The target is an XRE-family transcriptional regulator from Haliangium ochraceum, possibly a single domain of it: MSRELATTIGNAVRDGRKAFGLTQEQAAERLDICVDYYGRVERGIAIPSVSMLRRLAVAFGLDGNVLLGLSDADLDTSA

The starting binder is a 113-residue nanobody: DVQLQASGGGSVQAGGSLRLSCVASQNISSIETMGWYRQVPGSQRERVALILTDLTSYAGSVEGRFTISRDNAKNSIYLQMNNLKPEDSAVYYCRAFADYSYWGQGTQVTVSS

Predicted structure:
Amino acid sequence: MSRELATTIGNAVRDGRKAFGLTQEQAAERLDICVDYYGRVERGIAIPSVSMLRRLAVAFGLDGNVLLGLSDADLDTSA
Amino acid sequence: DVQLQASGGGSVQAGGSLRLSCVASQNISSIETMGWYRQVPGSQRERVALILTDLTSYAGSVEGRFTISRDNAKNSIYLQMNNLKPEDSAVYYCRAFADYSYWGQGTQVTVSS
Repeated sequence: MSRELATTIGNAVRDGRKAFGLTQEQAAERLDICVDYYGRVERGIAIPSVSMLRRLAVAFGLDGNVLLGLSDADLDTSA
Repeated sequence: DVQLQASGGGSVQAGGSLRLSCVASQNISSIETMGWYRQVPGSQRERVALILTDLTSYAGSVEGRFTISRDNAKNSIYLQMNNLKPEDSAVYYCRAFADYSYWGQGTQVTVSS
């Protein structure tokens, strides 16, 4: 489960970075973090803290439900 | 709180152009990421374009036809939509990624064949 979540987060973050045409080095610089750490996040090796996950989502315009692997079905019961 | 007001929608024939505007209630210079989404009834909102300070990102279906831009002095982002197609018909929403995610009201775009 945590490995699947780490991979889901990593894939979404990588897709977000690539959509803006950034290298891993450029992305890490914009986030003021180590590029080795950033790379481990993208590869699903490191799971970012809640605070770091929020920074990634804000920087790349990522949906929280996508980062957490949640579908609209998982979220669409508010009524 | 960031309040967003989208405008510029309308009806146009295929091949035409429209320019959407989104005005924020506060200074957007500190908001790094903003964007445009669209929704057809019965479907999820889909990302159309994002702007991260000076970088842009587009959905594949609109790349080369749409251009997102940002004017911090006017607290606004824009979406220039060229060579419009019937499949571009949707309600368009602007979004700001700030302390929370904020959405504007939708503006309808209708493209007739």

The site combines helical target residues, including A19, F20, R30, R54 and V58 to F60, with loop residues such as G21, L22 and G61. Numbering is sequential along each chain and follows no antibody scheme. All structures are computed, and every statement about binding is a prediction from a modeled interface, not a measurement.

In the starting complex, binder CDR2 residues L50, L52, L55 and S57 surround target F20, while T53 and D54 make polar contacts with target R30. T33 in CDR1 hydrogen-bonds to the target backbone. CDR3 reaches target R54, V58, G61 and D63, and framework Q44 meets target D72. Each mutant is made from, and compared with, the best design so far, and all mutations are in the binder.

T53M/F97W is predicted to bind more weakly than the starting design. Methionine cannot readily replace the hydrogen bond from T53 to target R30, and tryptophan adds bulk where F97 rests on target V58 and G61. The mutant has no reliable modeled pose, so either explanation is an inference.

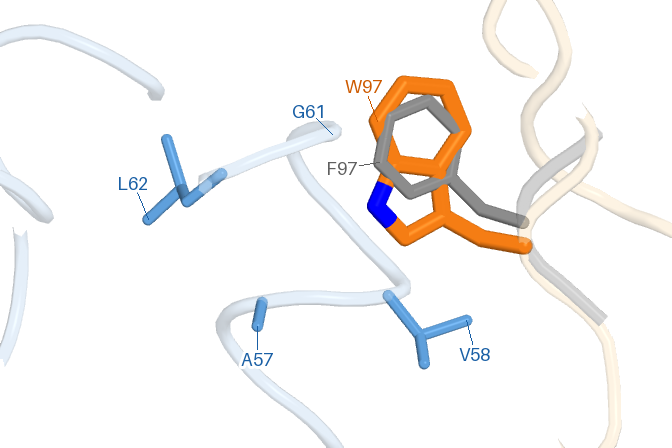
F97W near target V58 and G61, with the old side chain in gray, the new one in orange and target residues in blue. Here and below, any dashes link polar atoms that lie close in one sampled model; the text follows the consensus of the predictions, so the two can differ.

L52V/L55F underperforms in silico. Both leucines lie against target F20, and L55 also touches target L22. The replacements are hydrophobic too, which suggests that shape matters here, although their contacts cannot be established with confidence.

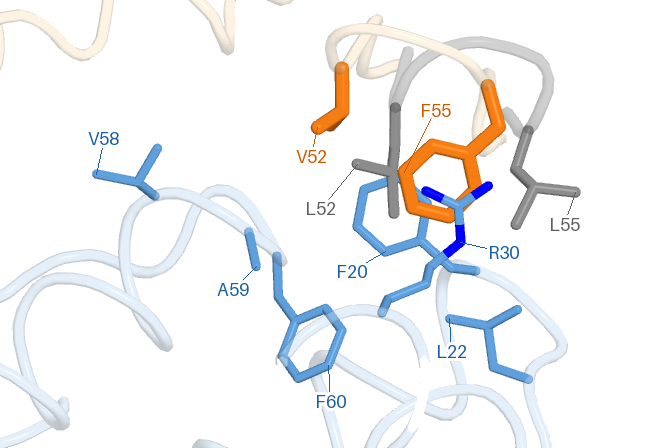
L52V/L55F with target F20, L22 and R30.

L52D/L55M is also disfavored by the calculation and yields no dependable pose. Aspartate puts a charge where L52 meets the ring of target F20, a plausible cost, but its effect cannot be separated from that of methionine at 55.

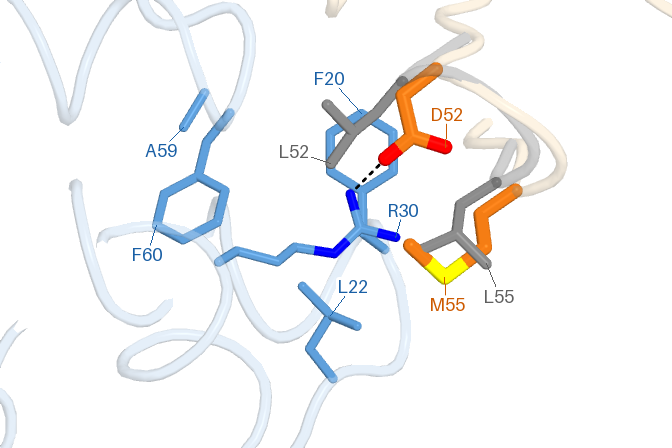
L52D/L55M with target F20, L22 and R30.

I31S/T33V, in CDR1, is predicted to improve binding and becomes the best design so far. Valine gives up threonine's hydrogen bonding to the backbone of target V58 and A59 and instead packs against target F20, F60 and G61. S31 just grazes target R30, whereas I31 has no stable contact. Binder L52 gains contact with R30, while the hydrogen bonds from binder T53 to R30 and binder A98 to target R54 disappear. The new nonpolar packing is a likely source of the gain, though neither mutation is tested alone.

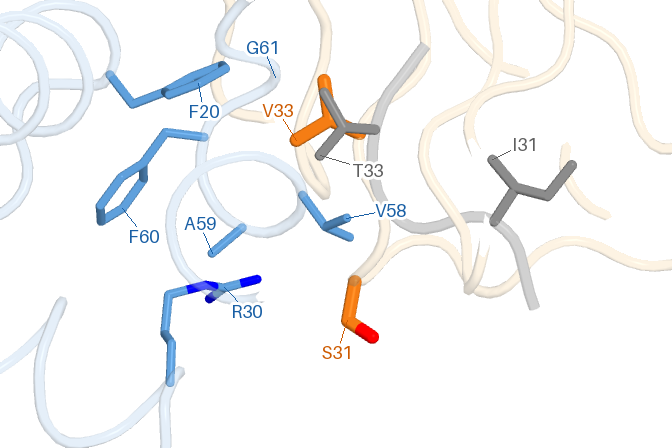
I31S/T33V with target F20, R30 and V58 to G61.

I51F/L55H gives a large predicted loss. In the parent, I51 only brushes target F20, while L55 covers both F20 and L22. A bulkier residue at 51 might distort CDR2, and histidine may fit the leucine's place poorly, but the modeled complex is too uncertain to tell.

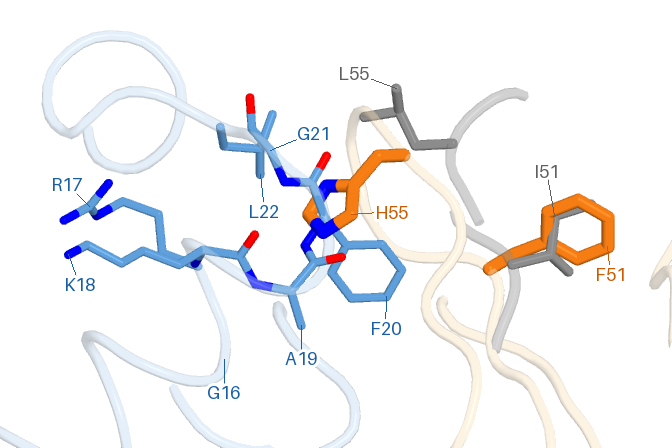
I51F/L55H laid onto the earlier design's pose, near target A19 to L22.

L50F/S57D is predicted to bind far more weakly, with no clear binding mode. L50 contacts target F20, and the small S57 sits against target A19 and F20. Added bulk at 50 or a charge at 57 could disturb this nonpolar contact.

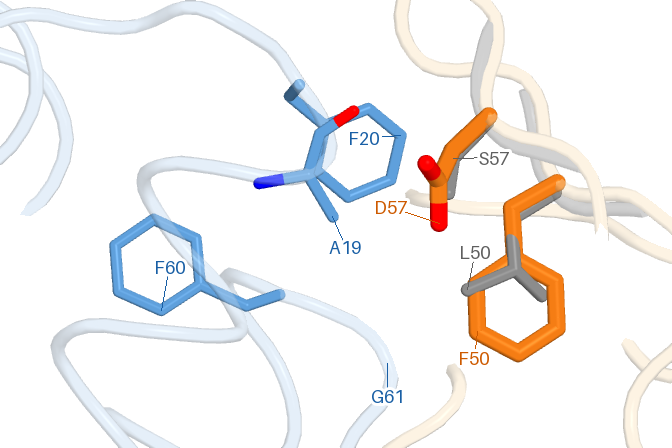
L50F/S57D laid onto the earlier design's pose, near target A19, F20 and F60.

L52F/F97Y is strongly disfavored by the calculation. Phenylalanine enlarges a side chain that lies against target F20 and R30, and tyrosine adds a hydroxyl to the ring that meets target V58 and G61. Crowding at either place is conceivable, but no trustworthy pose confirms it.

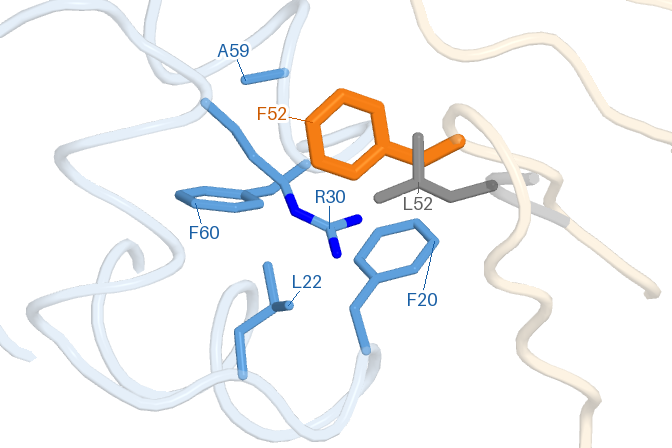
L52F with target F20, R30, A59 and F60.

T53D/L55R outperforms its parent in silico and is carried forward along with I31S/T33V. T53 is by this stage only in marginal contact with target R30, and aspartate forms a salt bridge there. Arginine keeps the leucine's packing on target F20 and L22 and adds hydrogen bonding to the backbone of F20 and G21, as befits a long aliphatic stem with a donor-rich tip. Elsewhere, binder Y37 gains a hydrogen bond to target D63, and binder F97 loses contact with target V58. Both mutations may contribute.

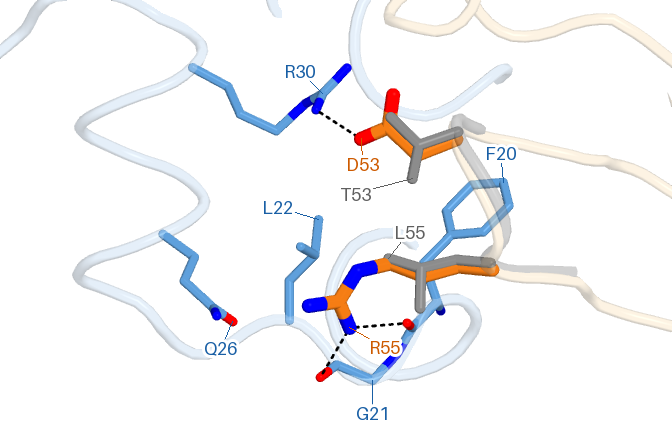
T53D/L55R with target F20, G21, L22 and R30.

L52Y/R55G is predicted to impair binding severely. Glycine removes the side chain that both packs and hydrogen-bonds at target F20 to L22, and tyrosine again places a ring where L52 meets target F20 and R30. The mutant cannot be positioned confidently on the target.

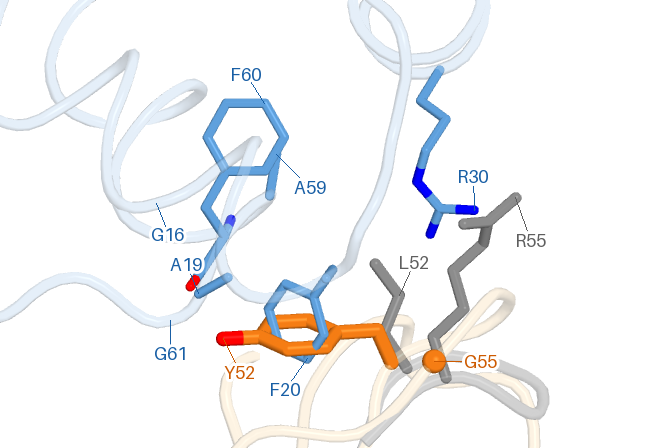
L52Y/R55G laid onto the earlier design's pose, near target F20, R30 and F60.

R55N/S57R underperforms by a wide margin in silico and also lacks a settled pose. Asparagine can donate hydrogen bonds but is probably too short to reproduce the contacts of R55. Arginine at 57 brings a long, charged side chain to the spot where serine meets target A19 and F20.

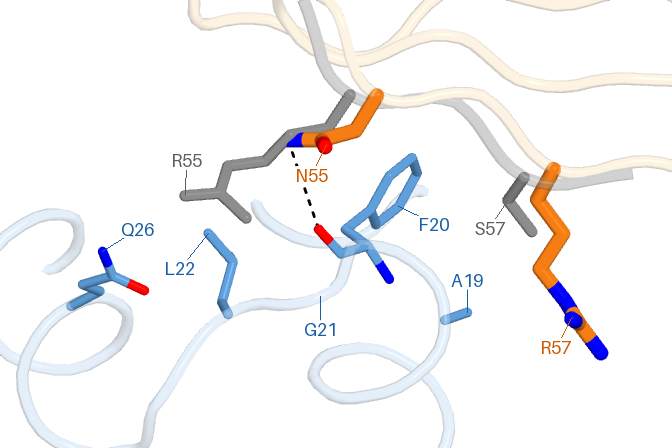
R55N/S57R with target A19 to L22 and Q26.

V33K produces a large predicted loss, which can be assigned to this single mutation. Valine sits against target F20, F60 and G61, a patch that offers lysine no countercharge. Although the mutant's contacts are unresolved, the result suggests that a long, charged residue fits this place poorly.

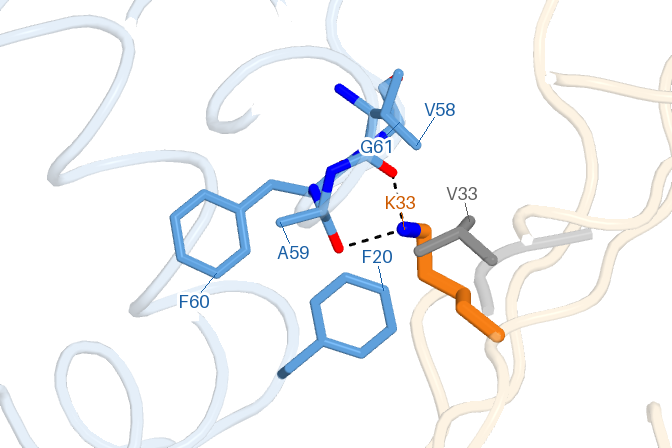
V33K with target F20, F60 and G61.

L52N/D53T is heavily disfavored by the calculation, and its pose is uncertain. Threonine removes the charge that pairs with target R30, while asparagine makes the neighboring contact with target F20 and R30 more polar. Either change could account for the loss.

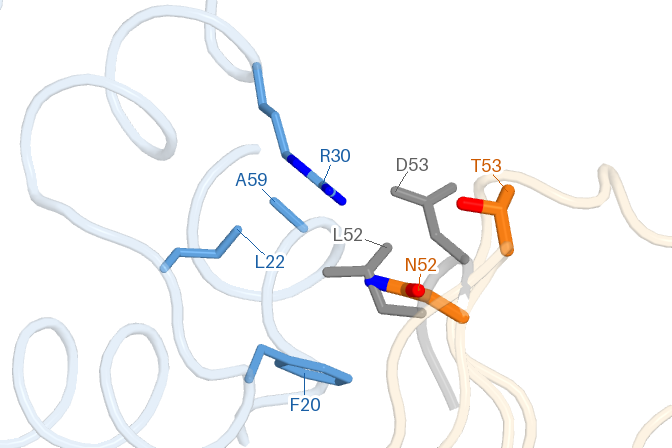
L52N/D53T with target F20, L22, R30 and A59.

L52N/R55L is predicted to bind much more weakly. N52 still touches target F20 and hydrogen-bonds to the backbone of target A59, but no longer contacts R30. L55 retains the packing on target F20 and L22 without arginine's backbone hydrogen bonds. Binder D99 gains a salt bridge with target R54, and binder Y37 loses its bond to target D63. The new polar contacts apparently do not make up for those given up.

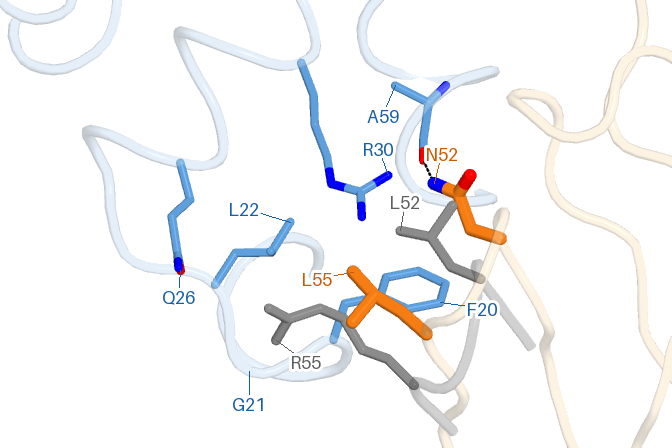
L52N/R55L with target F20, G21, L22, R30 and A59.

V33T/R55L, which restores two starting residues, gives a large predicted loss. T33 again hydrogen-bonds to the backbone of target V58 and A59 in place of packing on F20, F60 and G61, and L55 packs without hydrogen bonding. Binder F97 regains target V58, while binder Y37 and R95 both release target D63. The result is consistent with a preference for V33 and R55 but does not separate them.

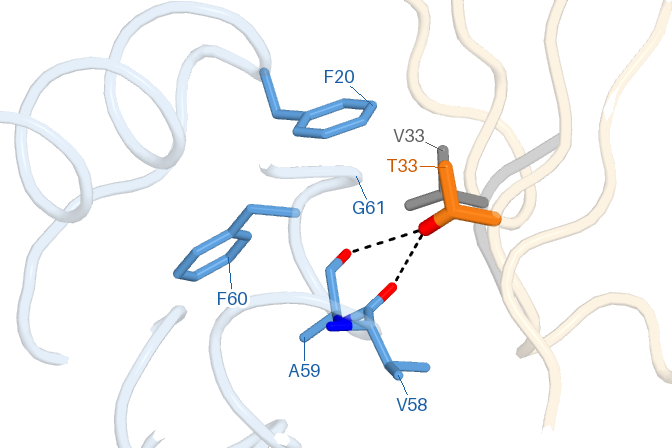
V33T with target F20 and V58 to G61.

S31I/R55L is likewise predicted to impair binding greatly. I31 loses serine's slight contact with target R30, and L55 again lacks the backbone hydrogen bonds. Binder V33 loses target F20 and binder Y37 loses target D63, although F97 regains target V58 and D99 bonds to target R54 through its backbone. All three mutants containing R55L fare much worse in the calculation, which points to a role for the arginine, though each carries a second mutation.

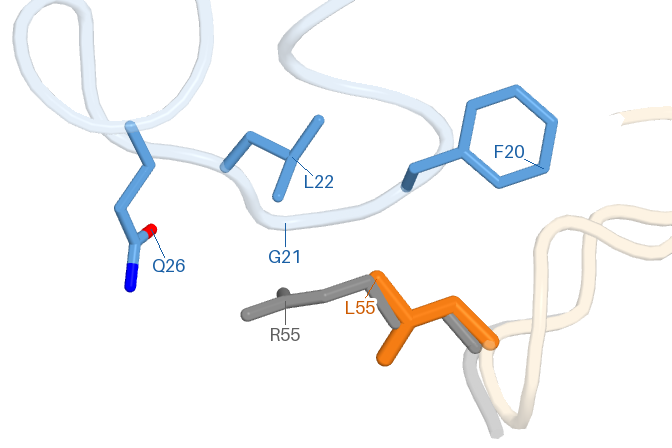
R55L with target F20, G21, L22 and Q26.

L50W/D53N falls far behind in silico, with no credible pose. Tryptophan is much larger than the leucine that contacts target F20. Asparagine keeps the shape of D53 but lacks the charge needed for its salt bridge to target R30. Both crowding and the lost charge are possible causes.

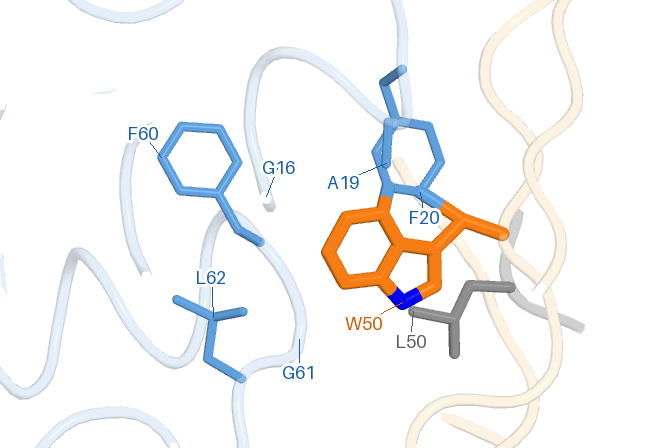
L50W with target A19, F20, F60 and G61.

E32N is favored by the calculation and is retained. Neither glutamate nor asparagine at this CDR1 position makes a stable contact with the target. Binder F97 regains target V58, while binder Y37 and R95 lose their interactions with target D63. These contacts do not readily explain the predicted gain, which may arise indirectly through loop shape or charge.

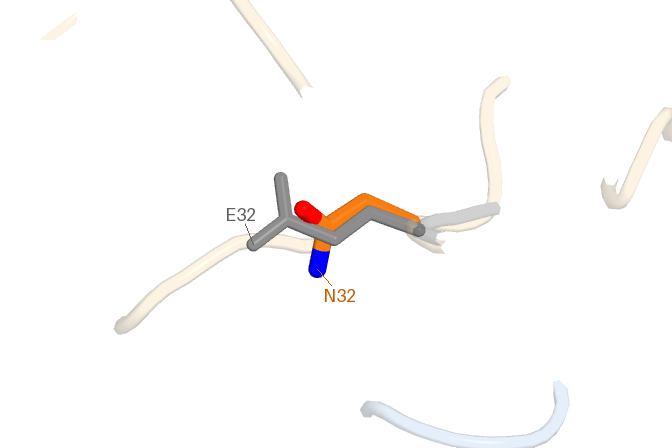
E32N, with no target residue close enough to be drawn.

The best design overall carries I31S/E32N/T33V/T53D/L55R and is predicted to bind far more tightly than the starting nanobody: DVQLQASGGGSVQAGGSLRLSCVASQNISSSNVMGWYRQVPGSQRERVALILDDRTSYAGSVEGRFTISRDNAKNSIYLQMNNLKPEDSAVYYCRAFADYSYWGQGTQVTVSS

Its interface is modeled with moderate confidence. Beyond the contacts of CDR1, CDR2 and F97, the backbone of binder D99 hydrogen-bonds to target R54, and framework E46 rests against target D76. Binder R55 lies near the like-charged target R30, a possible liability.

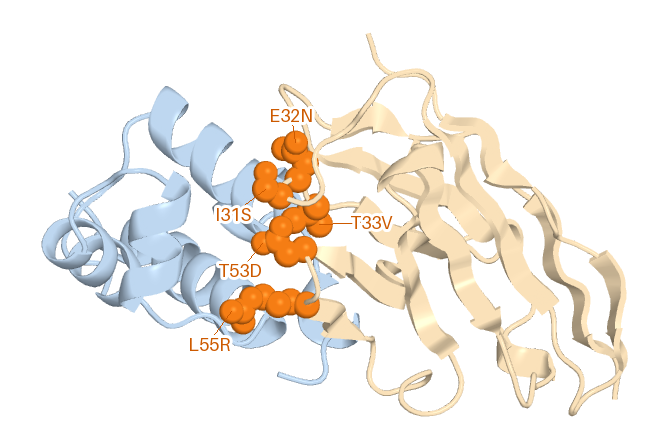
The whole final complex, with the target in pale blue, the binder in pale orange and side chains that differ from the start as orange spheres.

The predictions favor a binder that encloses target F20 with compact side chains: valine at 33, which also reaches target F60 and G61, leucines at 50 and 52, and serine at 57. Around this core, they favor aspartate at 53 to pair with target R30, arginine at 55 to pack on target F20 and L22 while bonding to the backbone of F20 and G21, and phenylalanine at 97 against target V58 and G61. Serine at 31 and asparagine at 32 accompany predicted gains with little or no direct contact, and the interactions with target D63 appear dispensable.

The clearest change to avoid is lysine at 33. The calculation also disfavors mutants with aromatic residues at 50, aromatic, polar or smaller residues at 52, a charge at 57, larger rings at 97, or the loss of D53 or R55. These latter preferences come from paired mutations, so they are less certain for any one position.